# Changing a minibinder against a Mycena ubiquitin-related protein

The target is a ubiquitin-related protein from Mycena.

Target sequence: MSAASGEDVKPDVSKIHITVEFNGIQTTFLTKKNKPLFKVLNTFCEKIGVDRKTVKFNFEGVNIRGEETTAEELGIEDGDVIDGQIFQEGGCCLVI

Starting minibinder: SNYYIYYIFKFIEKLFPNIDYIIIIDDDEITIILIARRKGKKKKILLKIKLKEKPSEEEVEKVMEIIYLFKLNL

Predicted structure:
Amino acid sequence: MSAASGEDVKPDVSKIHITVEFNGIQTTFLTKKNKPLFKVLNTFCEKIGVDRKTVKFNFEGVNIRGEETTAEELGIEDGDVIDGQIFQEGGCCLVI
Amino acid sequence: SNYYIYYIFKFIEKLFPNIDYIIIIDDDEITIILIARRKGKKKKILLKIKLKEKPSEEEVEKVMEIIYLFKLNL
């Protein structure tokens, strides 16, 4: 079967590059913009060894809270950065 | 939480210091692309690693073996 060199017309949602940054660590992901970001954020936390619940992720100051929130909904475009911060209450910083 | 991604990345970091990554997120699998840094040049793909979401211990072990063998053959 020949490679799809662009002449087989099937609608497809292309992937975008999203970089997640936390505590000086950056990792670039490639994902479809209409898919929930939670897999990206969970995979990032697992990669660096932190509990997902301890990190607050933001795009342009807007907290990414929903499990169904997509890059498309937030207006995230190819090459954009999601920023993570320690999410804590009280006086303790919890990093696992 | 699942630690298999963490262990794979720690293993890679031990074998290949100063390497870049792209992680492709698909519905049921993750692809980890290891990328060599090239000053002033386009990045070069060294290795692509595919893992099913929630892999078995045997699948993780096979992936680590592939990474190790790739390092030995450099």
């Amino acid at each position: 079967m020949s490679a799809a060199s662009g002449e087989d017309v099937k609608p497809d949602v292309s992937k975008i590059h999203i970089t997640v940054e936390f505590n000086g660590i950056q990792t670039t992901f490639l994902t479809k913009k209409n898919k929930p970001l939670f897999k990206v954020l969970n995979t990032f936390c697992e990669k660096i060894g932190v509990d997902r619940k301890t990190v607050k992720f933001n795009f342009e100051g807007v907290n990414i809270r929903g499990e169904e929130t997509t890059a498309e909904e937030l207006g995230i475009e190819d090459g954009d950065v999601i920023d993570g911060q320690i999410f804590q209450e009280g006086g303790c910083c919890l990093v696992i | 939480s699942n630690y298999y991604i963490y262990y794979i990345f720690k293993f890679i970091e031990k074998l290949f210091p100063n390497i870049d990554y792209i992680i492709i997120i698909d519905d049921d699998e993750i692809t980890i692309i290891l990328i060599a840094r090239r000053k002033g040049k386009k990045k070069k793909i060294l290795l692509k690693i595919k893992l099913k979401e929630k892999p078995s211990e045997e699948e993780v072990e096979k992936v680590m073996e592939i990474i190790y063998l790739f390092k030995l053959n450099l």

All structures and outcomes here are computed predictions, with no binding measurements behind them.

## 1. I23->W, I25->M and E53->W

With I23->W, I25->M and E53->W, the modelled interaction gets much weaker than in the starting design. On the binder's first strand, both larger side chains keep the old contacts: W23 also reaches target T43 and K47, and M25 adds target T31 and V40. In a binder loop, W53 trades a salt bridge to target K39 for packing. The extra contacts bring no net benefit, though no single change can be blamed.

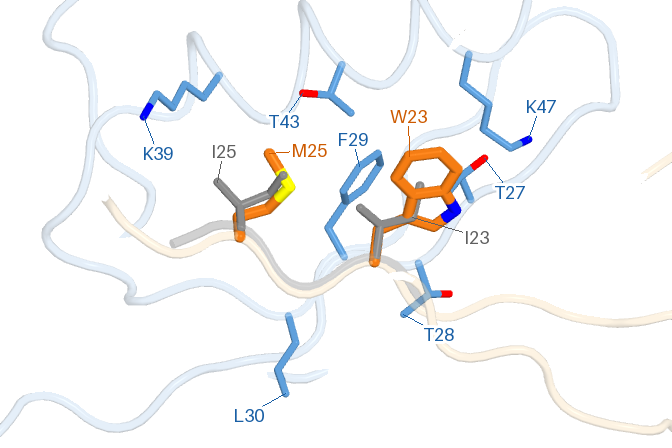
I25->M and I23->W, with old side chains in gray, new ones in orange, and target residues including F29, T43 and K47 in blue. Each close-up shows one of several predicted models, with close polar atoms joined by dashes; the description keeps to bonds found in a majority of the models.

## 2. I23->F

On its own, I23->F is computed to be strongly unfavorable. Binder I23 lies against target T27 and F29 while its backbone hydrogen-bonds to target T28 and L30, pairing strand with strand. Phenylalanine preserves this and extends to target T43 and K47, so lost contacts are not the explanation. The ring may simply fit poorly beside the target helix.

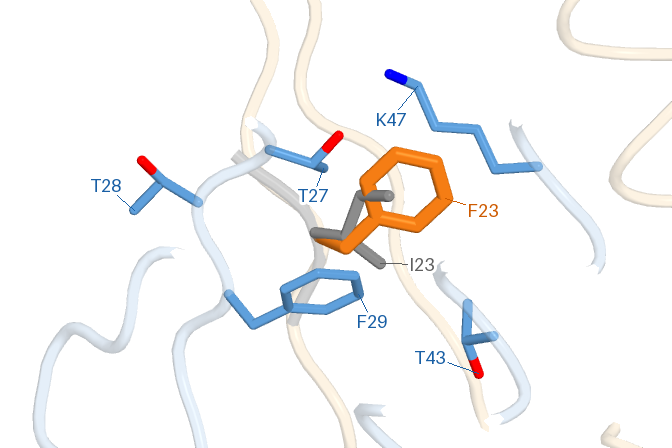
I23->F beside target T27, T28, F29, T43 and K47.

## 3. D26->E

The variant carrying D26->E ranks lower. At this position on the binder's first strand, either acid forms a salt bridge with target K15. The contacts leave the drop unexplained, although glutamate's longer, more flexible side chain could cost more to hold in place.

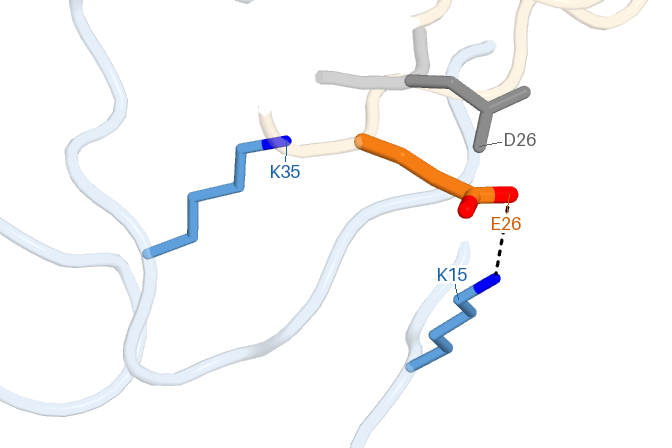
D26->E with target K15 and K35.

## 4. E53->G

E53->G weakens the modelled interaction. The binder's loop glutamate pairs with K39 on the target helix, whereas glycine makes no lasting contact. Losing that charge pair is the likely cause, and glycine may also loosen the loop.

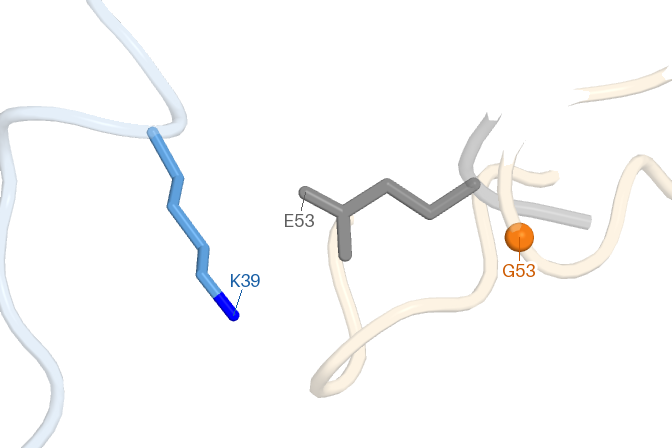
E53->G and target K39.

## 5. I25->Y

I25->Y ranks far below the working design, which is still the starting sequence. Binder I25 nestles against target F29, K39 and T43, where strand meets helix, and shares a backbone hydrogen bond with target L30. With tyrosine, the binder cannot be placed reliably. A long ring with a polar tip is plausibly too much for this space.

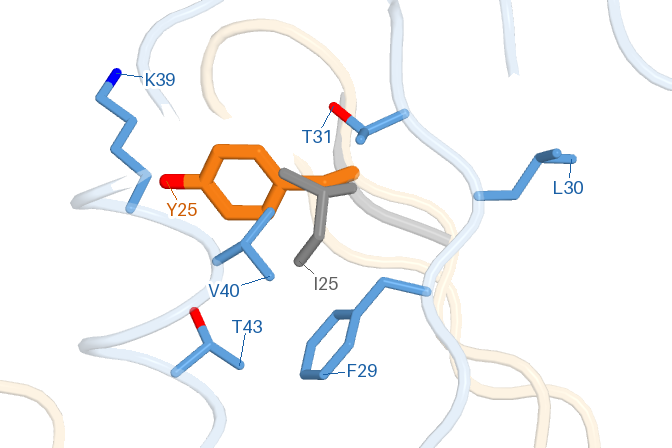
I25->Y among target residues including F29, K39, V40 and T43.

## 6. I25->F

I25->F is computed to be unfavorable. The ring keeps isoleucine's contacts and adds target V40, but there are losses elsewhere: binder Y6 leaves target I48, and binder D27 gives up its bonds to target K35 and K39. This suggests that making room for the ring disturbs the rest of the interface.

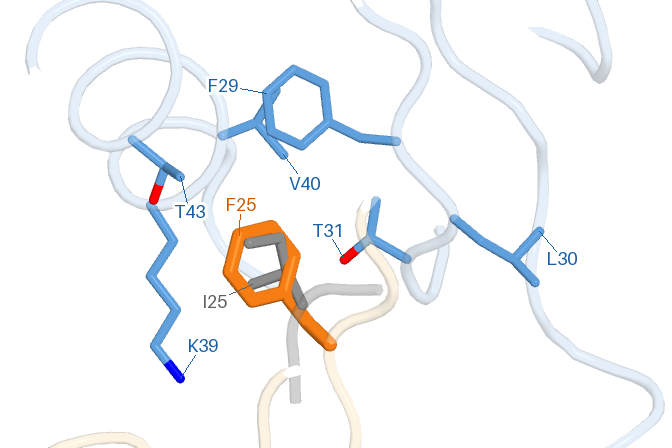
I25->F with target F29, L30, T31, K39, V40 and T43.

## 7. Y21->E, I25->T and D26->G

Together, Y21->E, I25->T and D26->G rank far lower. All sit on the binder's first strand, where Y21 only grazes target T28 and K47, and the variant's position on the target is uncertain. Threonine brings a hydroxyl to the packing around target F29, and glycine removes the acid facing target K15. Either could hurt, but neither effect can be separated from that of Y21->E.

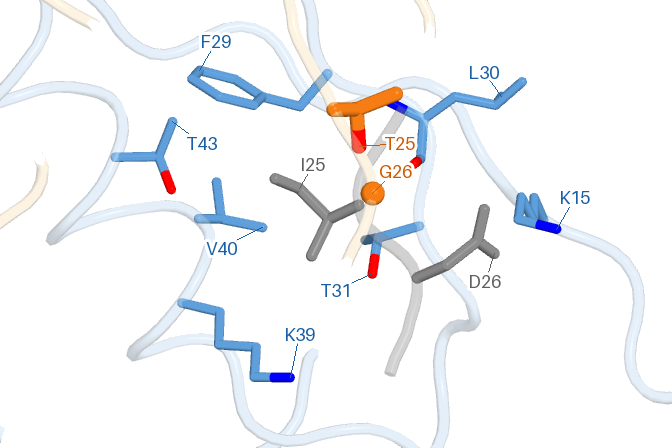
I25->T and D26->G, overlaid on the working design's pose near target K15, F29 and T43.

## 8. F9->W, I25->V and D27->K

The modelled interaction gets much weaker with F9->W, I25->V and D27->K. In the working design, F9 on the binder's first helix leans on target K47, and binder I25 on target F29. Binder D27, in a loop, forms a salt bridge with target K35. No dependable arrangement emerges for the variant. Setting lysine opposite lysine is a reasonable suspect, but this combination cannot judge any change individually.

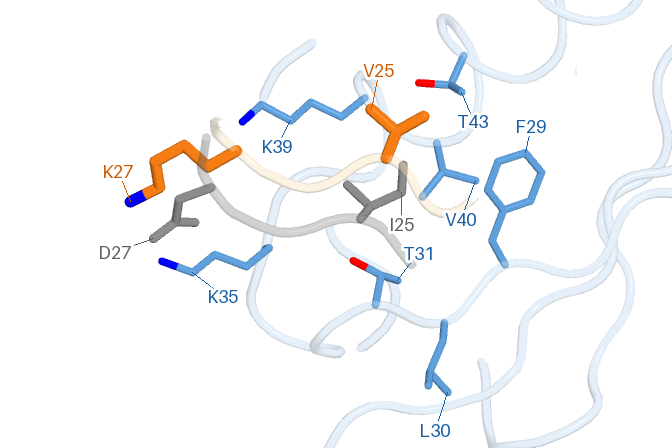
I25->V and D27->K, superimposed on the working design's pose beside target F29, K35 and K39.

## 9. D26->Q

D26->Q makes the modelled interaction much weaker. The binder aspartate's salt bridge to target K15 gives way to a glancing contact. Glutamine is about the size of glutamate, which costs less here, so the comparison points to a need for negative charge near that lysine.

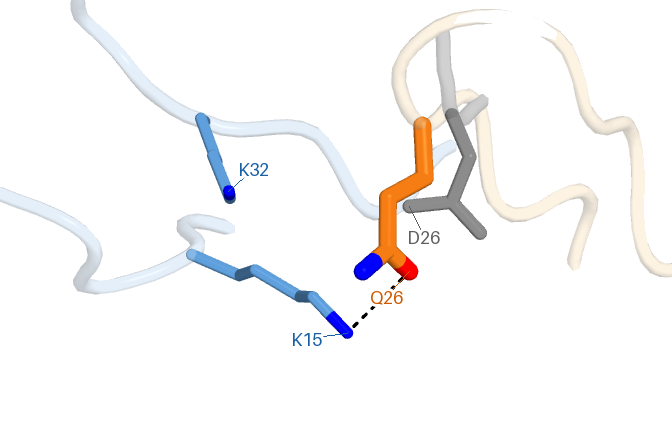
D26->Q with target K15 and K32.

## 10. D27->G

D27->G is computed to be highly unfavorable. The binder loop retains its backbone hydrogen bond to target K39 but loses the salt bridge to target K35. The carboxylate therefore seems to matter, though added flexibility from glycine may contribute to the drop.

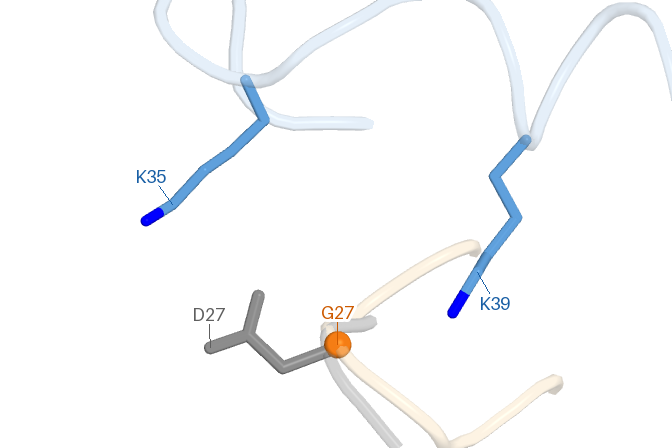
D27->G alongside target K35 and K39.

## 11. Y4->G, I24->E and I30->R

Together, Y4->G, I24->E and I30->R rank higher, and this variant becomes the working design. On the binder's first strand, E24 keeps isoleucine's packing against target K15 and L30 and adds a salt bridge to that lysine. On the second strand, where I30 hardly reaches target T43, R30 rests against it and pairs with target E46.

Glycine in the binder's first helix sacrifices only Y4's faint contact with target E46, and binder Y21 gains a hydrogen bond to target K47. The new charge pairs plausibly explain the gain, but the credit belongs to the changes as a group.

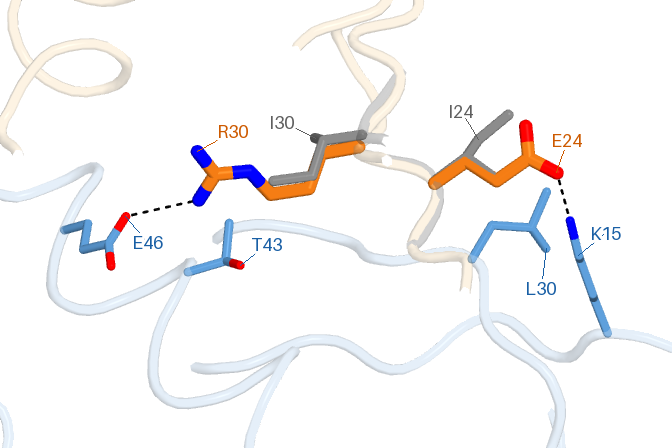
I24->E and I30->R with target K15, L30, T43 and E46.

## 12. Y6->L, I25->L and R30->K

Against the new working design, Y6->L, I25->L and R30->K are computed to be strongly unfavorable. Beforehand, Y6 on the binder's first helix covers target K47, I48 and G49, binder I25 meets target F29, V40 and T43, and binder R30 pairs with target E46. Afterwards, the placement is too uncertain to read contacts. Every charge is conserved, so shape or hydrogen-bonding geometry probably matters at one or more of these positions.

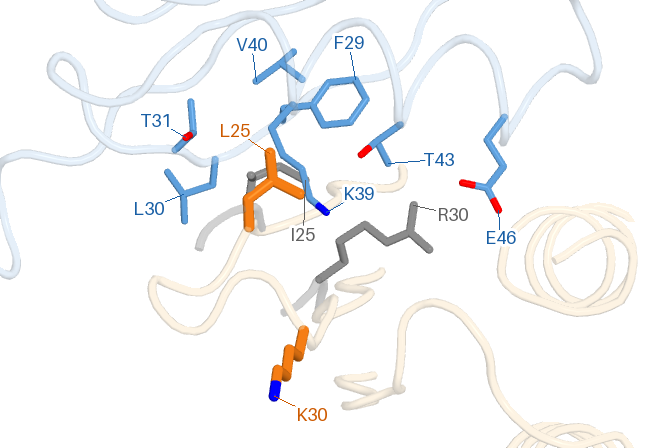
I25->L and R30->K near target F29, V40, T43 and E46.

## 13. I25->V

With I25->V alone, the modelled interaction gets stronger, and the change joins the working design. Valine keeps the packing with target F29 and V40 and the backbone bond to target L30. It exchanges target T43 for K39 and adds a backbone hydrogen bond to target T31. Being branched like isoleucine but a carbon smaller, it may let the strands settle together better.

Binder I23 now reaches target K47, while binder D26 loses its salt bridge to target K15, perhaps tolerably because binder E24 serves that lysine. Valine also appears in variant 8, whose result probably reflects the accompanying changes or the earlier background.

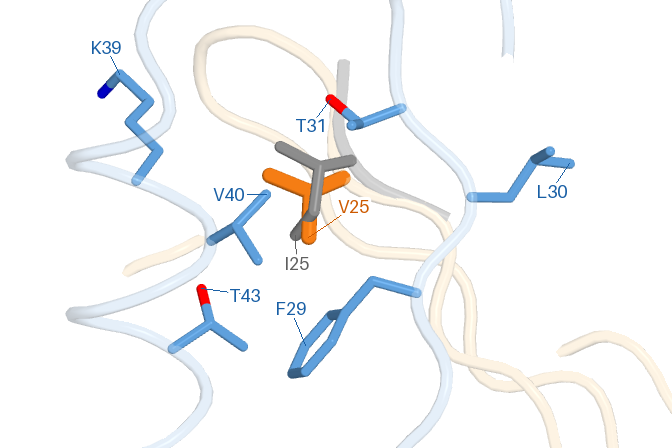
I25->V among target F29, L30, T31, K39, V40 and T43.

## 14. K14->Y, L15->M and Y21->E

Combining K14->Y, L15->M and Y21->E puts the variant far lower in rank. K14 and L15, on the binder's first helix, have no persistent target contact, while binder Y21 lies against target K47 and hydrogen-bonds to it. Glutamate could in principle pair with that lysine, but the prediction yields no trustworthy complex. Losing the ring or disturbing the binder's helix could each be responsible.

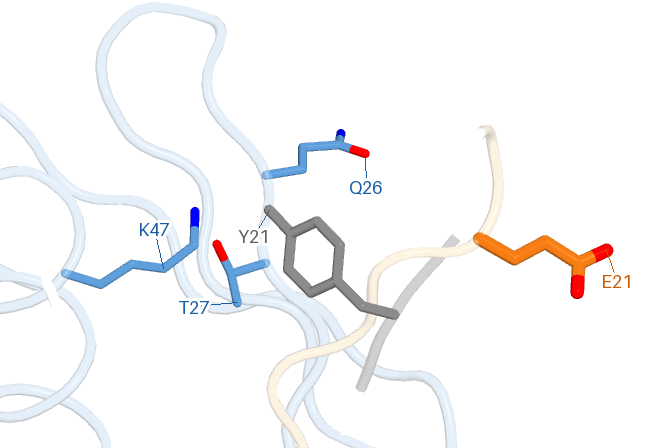
Y21->E, overlaid on the working design's pose beside target Q26, T27 and K47.

## 15. R30->D

R30->D greatly weakens the modelled interaction. Binder R30 packs against and hydrogen-bonds to target T43 and pairs with target E46, whereas aspartate merely brushes target K39. Binder E29 and E53 gain contacts with that lysine, but binder Y21 and I23 lose contacts with target K47, and binder V25 leaves target F29. Replacing attraction to target E46 with repulsion may shift the whole binder.

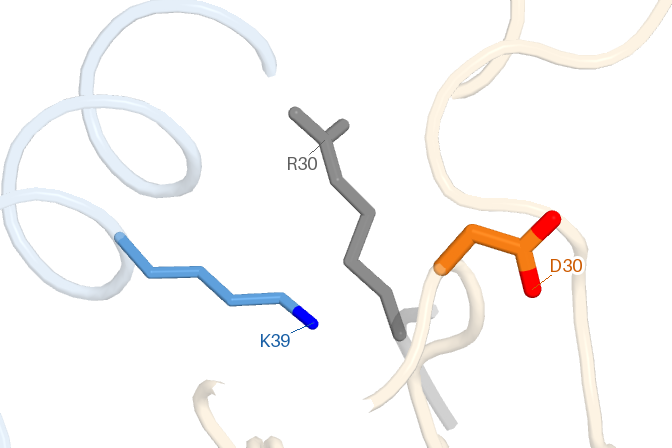
R30->D near target K39, with the old binder superimposed on the new pose.

## 16. K42->R

K42->R is computed to be roughly neutral, and the working design keeps its lysine. Neither side chain engages the target steadily from this binder loop, which fits the lack of effect.

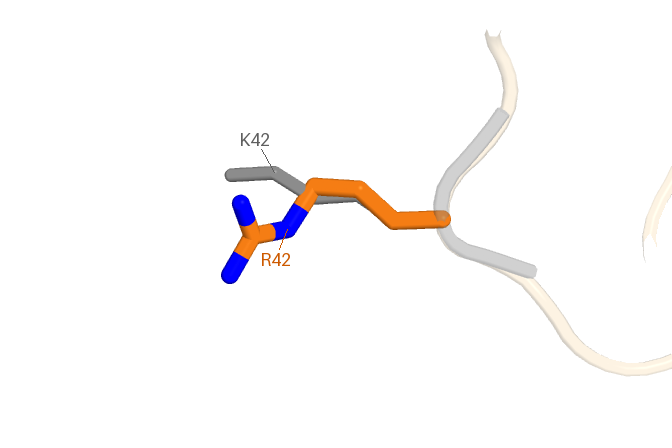
K42->R, with the old binder superimposed on the new pose and no target residue near enough to draw.

## 17. Y3->F, Y6->G and E24->R

The variant with Y3->F, Y6->G and E24->R ranks far lower. Binder Y3, in a loop, has no stable target contact to lose. Glycine, however, removes the ring that covers target I48 and G49, and arginine puts a positive charge where binder E24 pairs with target K15. Both are plausible causes, but the changes come together and the resulting complex is too uncertain to interpret.

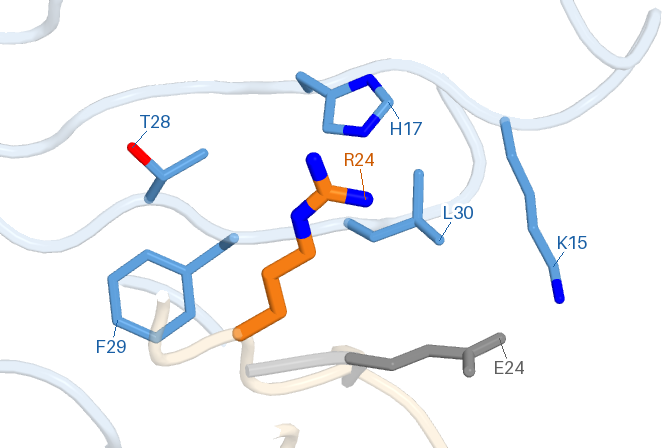
E24->R, overlaid on the working design's pose near target K15, H17 and L30.

## The final design and what the predictions favor

The best design is variant 13, carrying Y4->G, I24->E, I25->V and I30->R. It ranks far above the start, and its interface is predicted with confidence.

Final sequence: SNYGIYYIFKFIEKLFPNIDYIIEVDDDERTIILIARRKGKKKKILLKIKLKEKPSEEEVEKVMEIIYLFKLNL

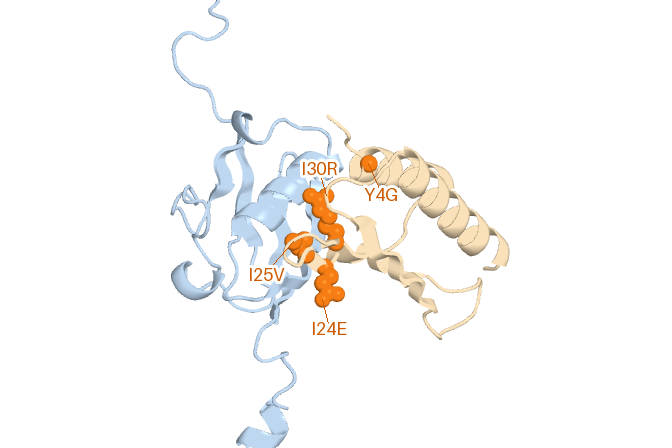
The whole final complex, with the target in pale blue, the binder in pale orange and side chains that differ from the start as orange spheres.

The predictions favor a binder strand that pairs with the target backbone at T28 and L30 and presents compact, branched hydrophobic side chains to target F29. Isoleucine suits binder position 23, and valine does best at 25. Alongside, binder I5, Y6, F9 and Y21 cover target E46 to G49 with aliphatic and aromatic side chains, though none is tested alone.

Around this core, the predictions favor complementary charges: binder D27 for target K35, binder E53 for target K39 and binder R30 for target E46. Target K15 appears to want an acid too, supplied by binder D26 at the start and binder E24 in the final design.

They disfavor aromatic rings at binder positions 23 and 25, even when these add contacts, as well as neutralizing the paired acids or putting an acid at binder position 30.